# Antibody Fv designs against a bacterial DUF3850 domain-containing protein

The starting design was an antibody Fv set against the strands and an adjoining loop of a bacterial DUF3850 domain-containing protein. All structures and effects on binding described here came from computation, not experiment.

Target: MKHHDLKTWPPYFQDVMTGVKSFELRENDRDFAVGDTLCLREWDPQVSQYTMRAVTRRVVYVLPGGAFGLASTHVILGLGSI

Starting design: VH: QVQLVQSGAEVKKPGSSVKVSCKASGGIFRSLDISWVRQAPGQGLEWMGWIPAFDGDANYAQKFQGRVIITADESSNTAYMELNSLKSEDTAVYYCAKNEFFPYPNNPYYSTAVIAIWGQGTMVTVSS VL: DIVLTQTPLSLPVSLGDQASISCRSSQSLVDIDGINLLHWYLQKPGQSPKLLIYKVSNRYSGVPDRFSGSGSGTDFTLKISRVEAEDLGVYFCSQNLQYSQITFGAGTKLELK

Numbering runs sequentially along each chain. Binder residues are labelled VH or VL, and unlabelled residues belong to the target.

CDR-H3 lay along the target like an extra strand, with VH Tyr109, VH Ser111 and VH Ala113 making backbone hydrogen bonds to Thr56, Ala54 and Met52. CDR-H2 gathered around Tyr50, and VL Tyr99 covered the loop containing Thr51 and Met52. Salt bridges joined VH Asp33 to Arg41, VH Asp55 and VH Asp57 to Lys7, and VL Asp33 to Arg53.

## Threonine in place of VH Tyr110

Predicted binding was stronger with threonine than in the starting design. The CDR-H3 tyrosine had packed against Phe13, Met17 and Arg53 and hydrogen-bonded to Arg53, whereas threonine kept only Met17. Lost contacts do not explain a gain, but a compact, β-branched residue may suit this strand-like stretch better. This mutant became the best design so far.

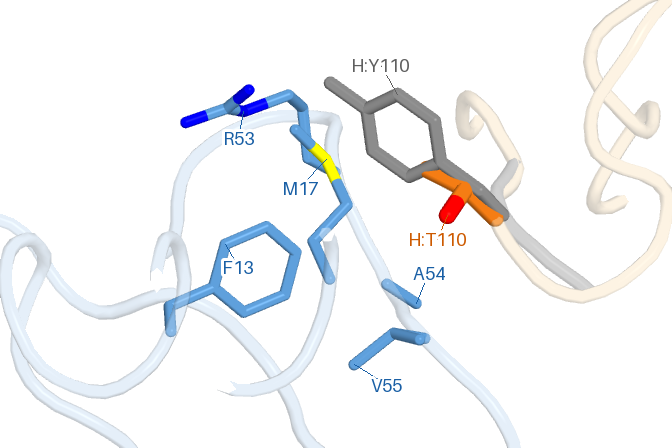
Threonine in place of VH Tyr110 near Phe13, Met17 and Arg53, with the old side chain gray, the new one orange and target residues blue. Throughout, dashed lines are the polar contacts of just the one model drawn; some don't hold up in repeat predictions, and the text doesn't count them.

## Leucine in place of VH Asp33, phenylalanine in place of VH Tyr109, threonine in place of VL Asn96

These substitutions were predicted to impair binding severely, and the mutant could not be placed reliably on the target. Leucine removed the charge that had paired with Arg41, phenylalanine lacked the hydroxyl of a tyrosine that had hydrogen-bonded to the Ile82 backbone, and threonine replaced a residue resting on Met52. Their separate effects were unknown.

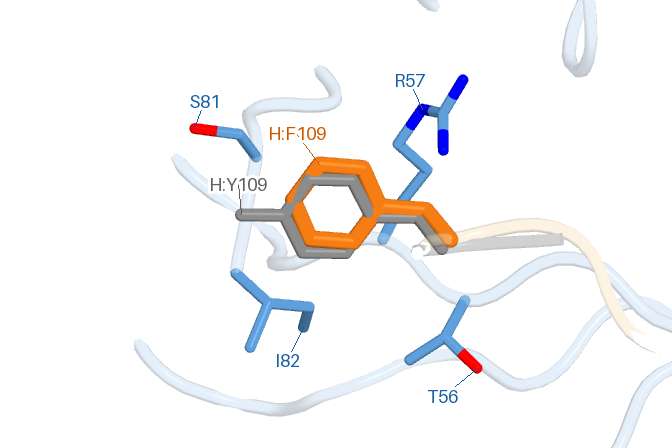
Phenylalanine in place of VH Tyr109, with Thr56, Ser81 and Ile82.

## Glycine in place of VH Ala113

Predicted affinity decreased sharply with glycine. The backbone hydrogen bond to Met52 survived, but the alanine's packing against that residue disappeared, as did that of VL Tyr99. The methyl group probably filled a small hydrophobic space, and glycine's flexibility may also have loosened CDR-H3.

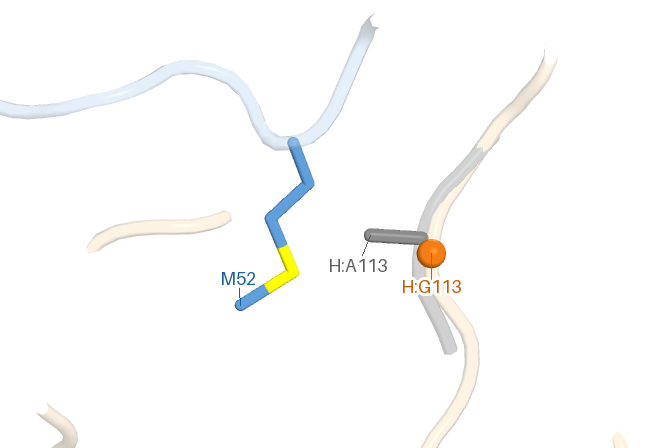
Glycine in place of VH Ala113, beside Met52.

## Isoleucine in place of VH Tyr109, asparagine in place of VL Asp33, lysine in place of VL Gln98

By the model, this mutant was less likely to bind than the best design so far. Isoleucine kept the backbone bond to Thr56 and exchanged contacts with Ser81 and Ile82 for packing on Val55. Asparagine gave up the Arg53 salt bridge, while VL position 98 had no lasting target contact before or after. The lost charge pair was a plausible cause, though it was not isolated here.

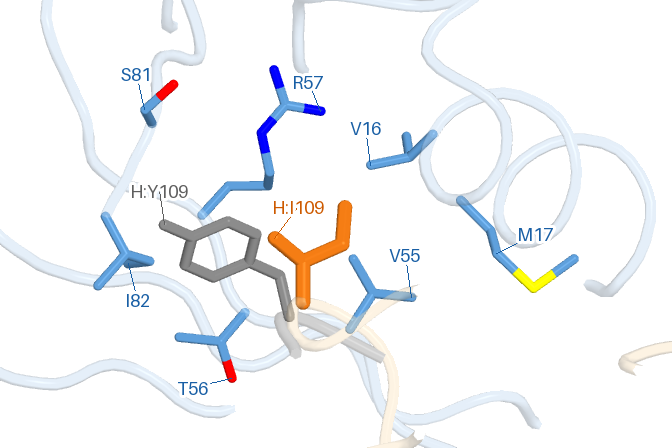
Isoleucine in place of VH Tyr109, with Val55, Thr56, Ser81 and Ile82.

## Threonine in place of VH Ile28, alanine in place of VH Asp33, tryptophan in place of VH Ala113

The combination was predicted to destabilize the complex greatly, leaving no dependable binding arrangement. VH Ile28 had only grazed His3, so the other changes were likelier causes. Alanine could not form a salt bridge with Arg41, and tryptophan may have been too bulky for the space beside Met52.

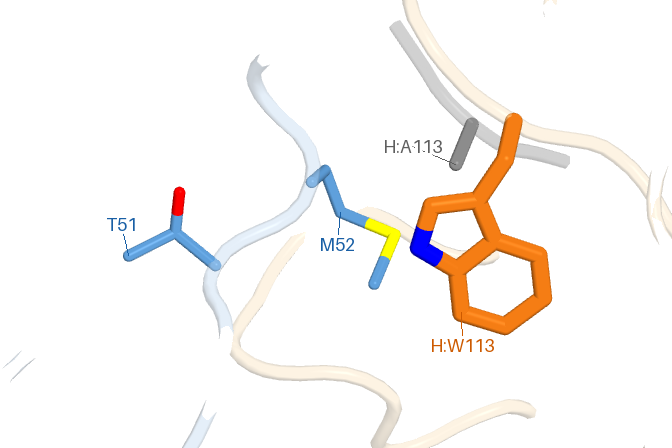
Tryptophan in place of VH Ala113, with Thr51 and Met52.

## Asparagine in place of VL Asp33

Predicted binding was weaker with asparagine alone. This CDR-L1 residue still hydrogen-bonded to Arg53, but the salt bridge was gone. Since the two side chains are nearly the same size and shape, the result suggested that the negative charge mattered.

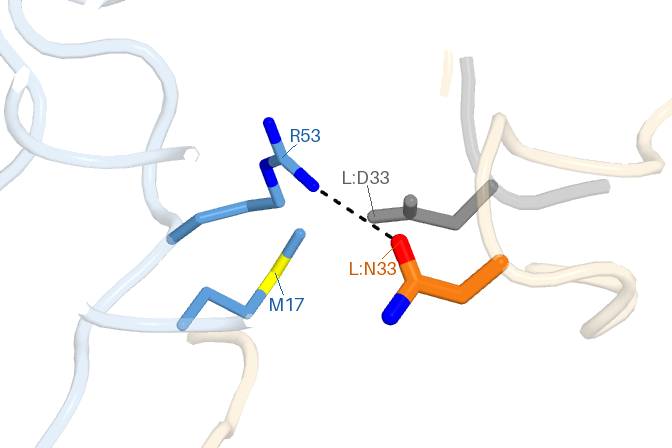
Asparagine in place of VL Asp33, with Met17 and Arg53.

## Threonine in place of VH Ile28, tyrosine in place of VH Thr110, asparagine in place of VL Asp33

Together these substitutions decreased predicted affinity. The restored tyrosine packed on Phe13, Met17 and Arg53, asparagine merely brushed Met17, and threonine lost the faint contact with His3. The outcome agreed with the single mutants, which had favored VH Thr110 and VL Asp33.

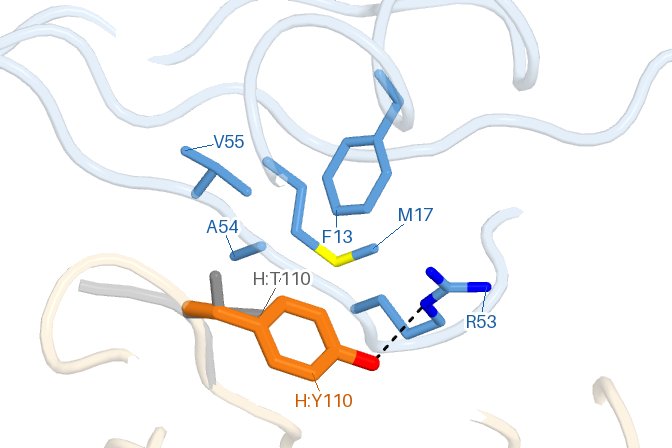
Tyrosine in place of VH Thr110, with Phe13, Met17 and Arg53.

## Histidine in place of VH Ser31, valine in place of VH Ser111, glutamine in place of VL Asp33

This set was predicted to impair binding. Histidine traded the serine's hydrogen bond to Asp5 for packing on His3. Valine preserved the backbone bond to Ala54 and added packing there, while glutamine lay against Met17 without the Arg53 salt bridge. The two lost polar interactions may have outweighed the new packing.

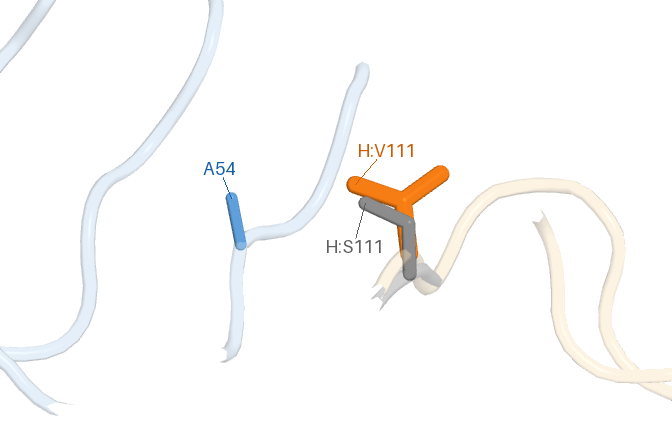
Valine in place of VH Ser111, beside Ala54.

## Tyrosine in place of VH Phe101, valine in place of VH Thr112, glutamine in place of VL Asp33

The model rated this mutant less likely to bind. Tyrosine stayed on Ala54 but hydrogen-bonded to Arg41 instead of packing against it, and valine, like threonine, made only glancing contact. Glutamine again gave up the Arg53 salt bridge, so neither CDR-H3 substitution could be judged separately.

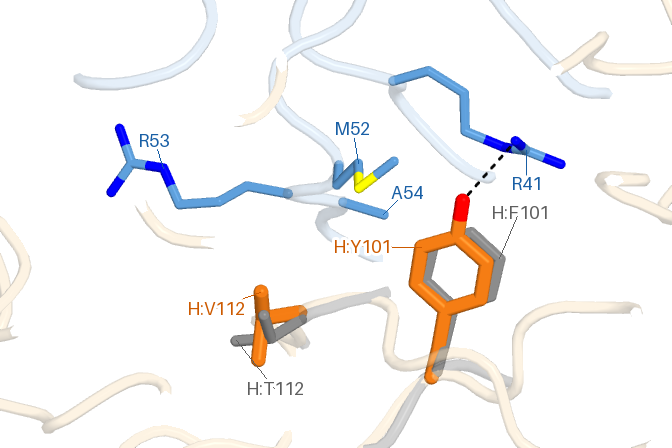
Tyrosine in place of VH Phe101 and valine in place of VH Thr112, with Arg41, Met52, Arg53 and Ala54.

## Aspartate in place of VH Ser31

Aspartate was predicted to destabilize the complex. The CDR-H1 serine had hydrogen-bonded to Asp5, and its replacement put a negative charge next to that acidic side chain. Repulsion was the likely explanation.

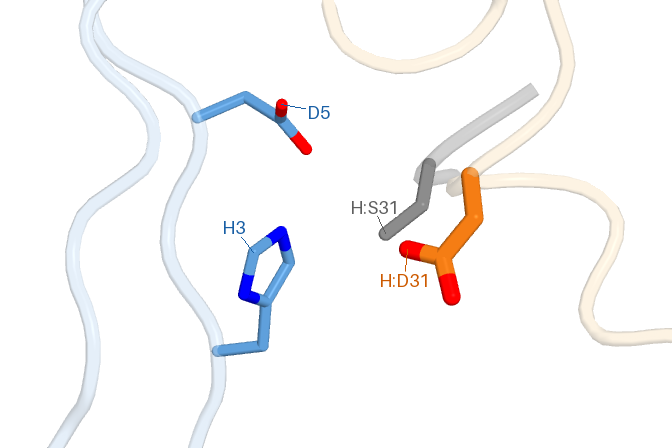
Aspartate in place of VH Ser31, with His3 and Asp5.

## Glutamate in place of VH Asp33, glutamine in place of VL Ile32, glutamate in place of VL Asp33

Predicted affinity decreased for this mutant. The glutamates retained the salt bridges to Arg41 and Arg53, and glutamine was as peripheral as the isoleucine it replaced. However, VL Tyr99 and VL Ser100 no longer packed on Gln49. The longer acids may have shifted the fit, but the contacts did not settle the cause.

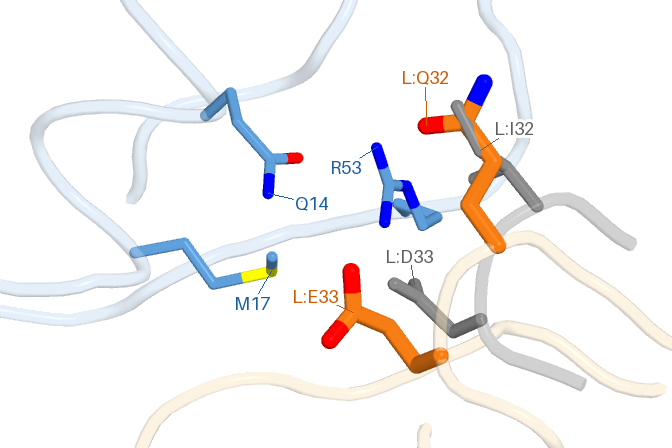
Glutamate in place of VL Asp33 and glutamine in place of VL Ile32, with Gln14, Met17 and Arg53.

## Proline in place of VH Asp33

With proline in CDR-H1, predicted binding was weaker. The Arg41 salt bridge gave way to a marginal contact, and VH Phe54 lost its packing on Asp5, Arg41 and Tyr50. Either the missing charge or proline's constrained backbone could have disturbed this patch.

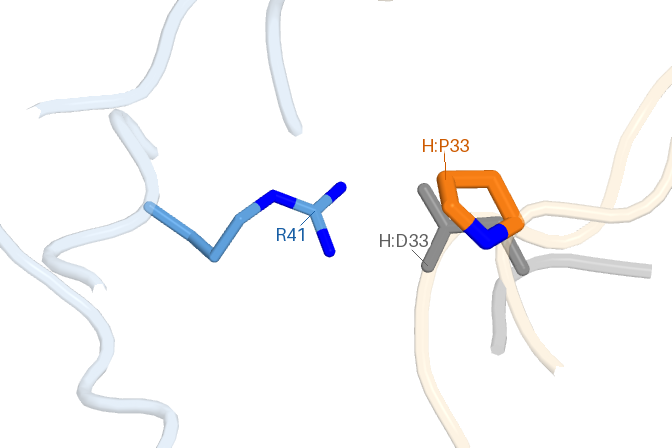
Proline in place of VH Asp33, beside Arg41.

## Serine in place of VH Phe29, isoleucine in place of VH Tyr109, serine in place of VL Gln101

These substitutions were predicted to improve binding, and the mutant became the best design so far. Isoleucine again kept the Thr56 backbone bond and packed on Val55 instead of Ser81 and Ile82, this time with VL Asp33 intact. Neither serine, nor the residue it replaced, made steady target contact.

VH Arg30, however, gained packing on His3 and a salt bridge with Asp5, and VH Phe54 gained packing on Leu6. Removing the neighboring phenylalanine may have freed CDR-H1 to reposition the arginine, but no single substitution could be credited.

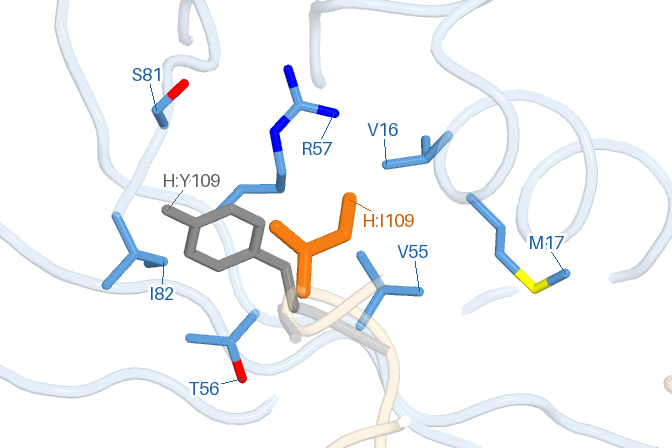
Isoleucine in place of VH Tyr109, with Val55, Thr56, Ser81 and Ile82.

## Glycine in place of VH Ser31, tyrosine in place of VH Trp50, proline in place of VH Asn59

Against the new best design so far, predicted affinity decreased. Glycine made a backbone hydrogen bond to Asp5, which serine had by then only skimmed. In CDR-H2, tryptophan had hydrogen-bonded to Gln49 and packed on Gln49 and Tyr50, whereas its replacement hardly reached Tyr50. Proline also lost the asparagine's packing on Gln49, so reduced coverage of this strand probably accounted for the decline.

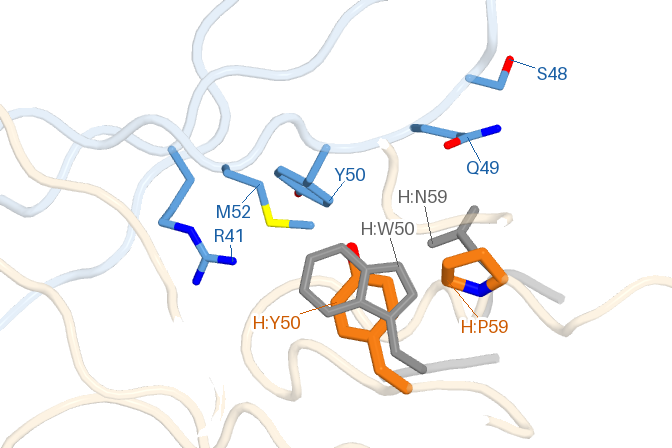
Tyrosine in place of VH Trp50 and proline in place of VH Asn59, with Gln49 and Tyr50.

## Leucine in place of VH Phe54

Leucine was predicted to impair binding. The CDR-H2 phenylalanine had packed against Asp5, Leu6, Arg41 and Tyr50, and leucine held none of these contacts. Hydrophobicity alone appeared insufficient at a site that seemed to need the reach and flat face of a ring.

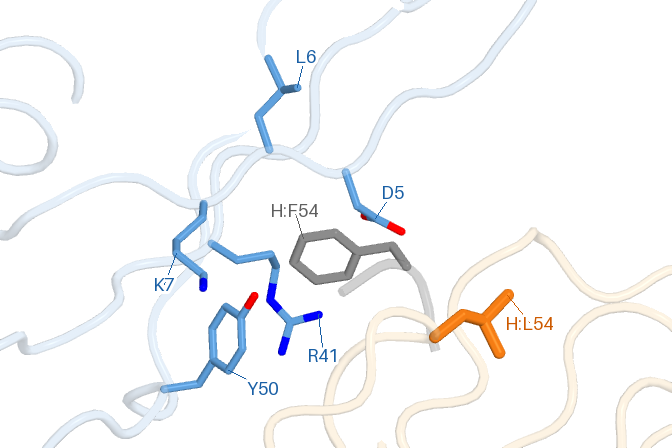
Leucine in place of VH Phe54, with Asp5, Leu6, Arg41 and Tyr50.

## Asparagine in place of VH Phe101

The asparagine mutant was less likely to bind, by the model. The CDR-H3 phenylalanine had rested on Arg41 and Ala54, but the smaller, polar residue only grazed them and Cys39. VH Arg30 also lost its salt bridge with Asp5. The ring probably supplied nonpolar coverage that an amide could not.

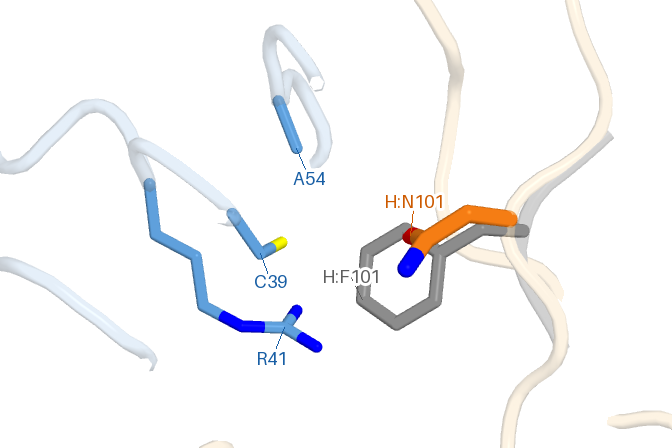
Asparagine in place of VH Phe101, with Cys39, Arg41 and Ala54.

## The final design and what the target wanted

The best design overall carried serine in place of VH Phe29, isoleucine in place of VH Tyr109, threonine in place of VH Tyr110 and serine in place of VL Gln101. Its predicted binding was much stronger than that of the starting design, and its interface was modelled with confidence.

Final design: VH: QVQLVQSGAEVKKPGSSVKVSCKASGGISRSLDISWVRQAPGQGLEWMGWIPAFDGDANYAQKFQGRVIITADESSNTAYMELNSLKSEDTAVYYCAKNEFFPYPNNPITSTAVIAIWGQGTMVTVSS VL: DIVLTQTPLSLPVSLGDQASISCRSSQSLVDIDGINLLHWYLQKPGQSPKLLIYKVSNRYSGVPDRFSGSGSGTDFTLKISRVEAEDLGVYFCSQNLQYSSITFGAGTKLELK

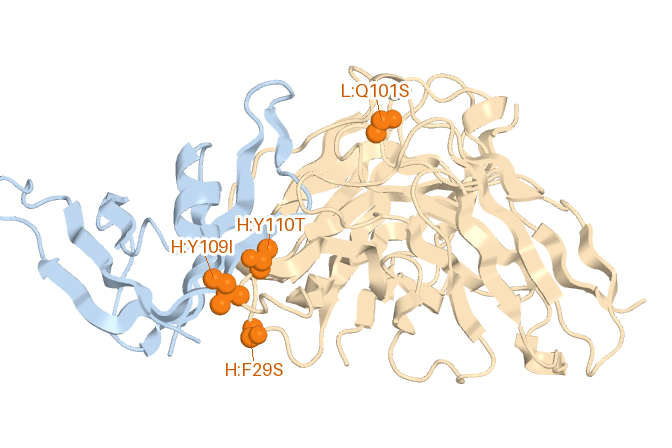
The whole final complex, with the target pale blue, the binder pale orange and side chains that differ from the start as orange spheres.

The predictions favored a CDR-H3 paired by its backbone with Met52, Ala54 and Thr56. Along it, they favored alanine at VH 113 against Met52 and compact threonine at VH 110 against Met17 and Val55. Isoleucine at VH 109 fitted against Val55, though it was never tested alone.

They also favored aspartates at VH 33 and VL 33, facing Arg41 and Arg53, and aromatic rings at VH 54 and VH 101, both packed on Arg41. VH Trp50 and VH Asn59 covered Gln49. The final interface further included VH Arg30 at Asp5, VH Asp55 at Lys7 and VL Tyr99 across the Met52 loop, none of which was varied.

The changes to avoid, according to the predictions, were neutralizing either position 33 aspartate, placing an acid beside Asp5, exchanging the interface phenylalanines for smaller residues, and stripping the methyl group from VH Ala113.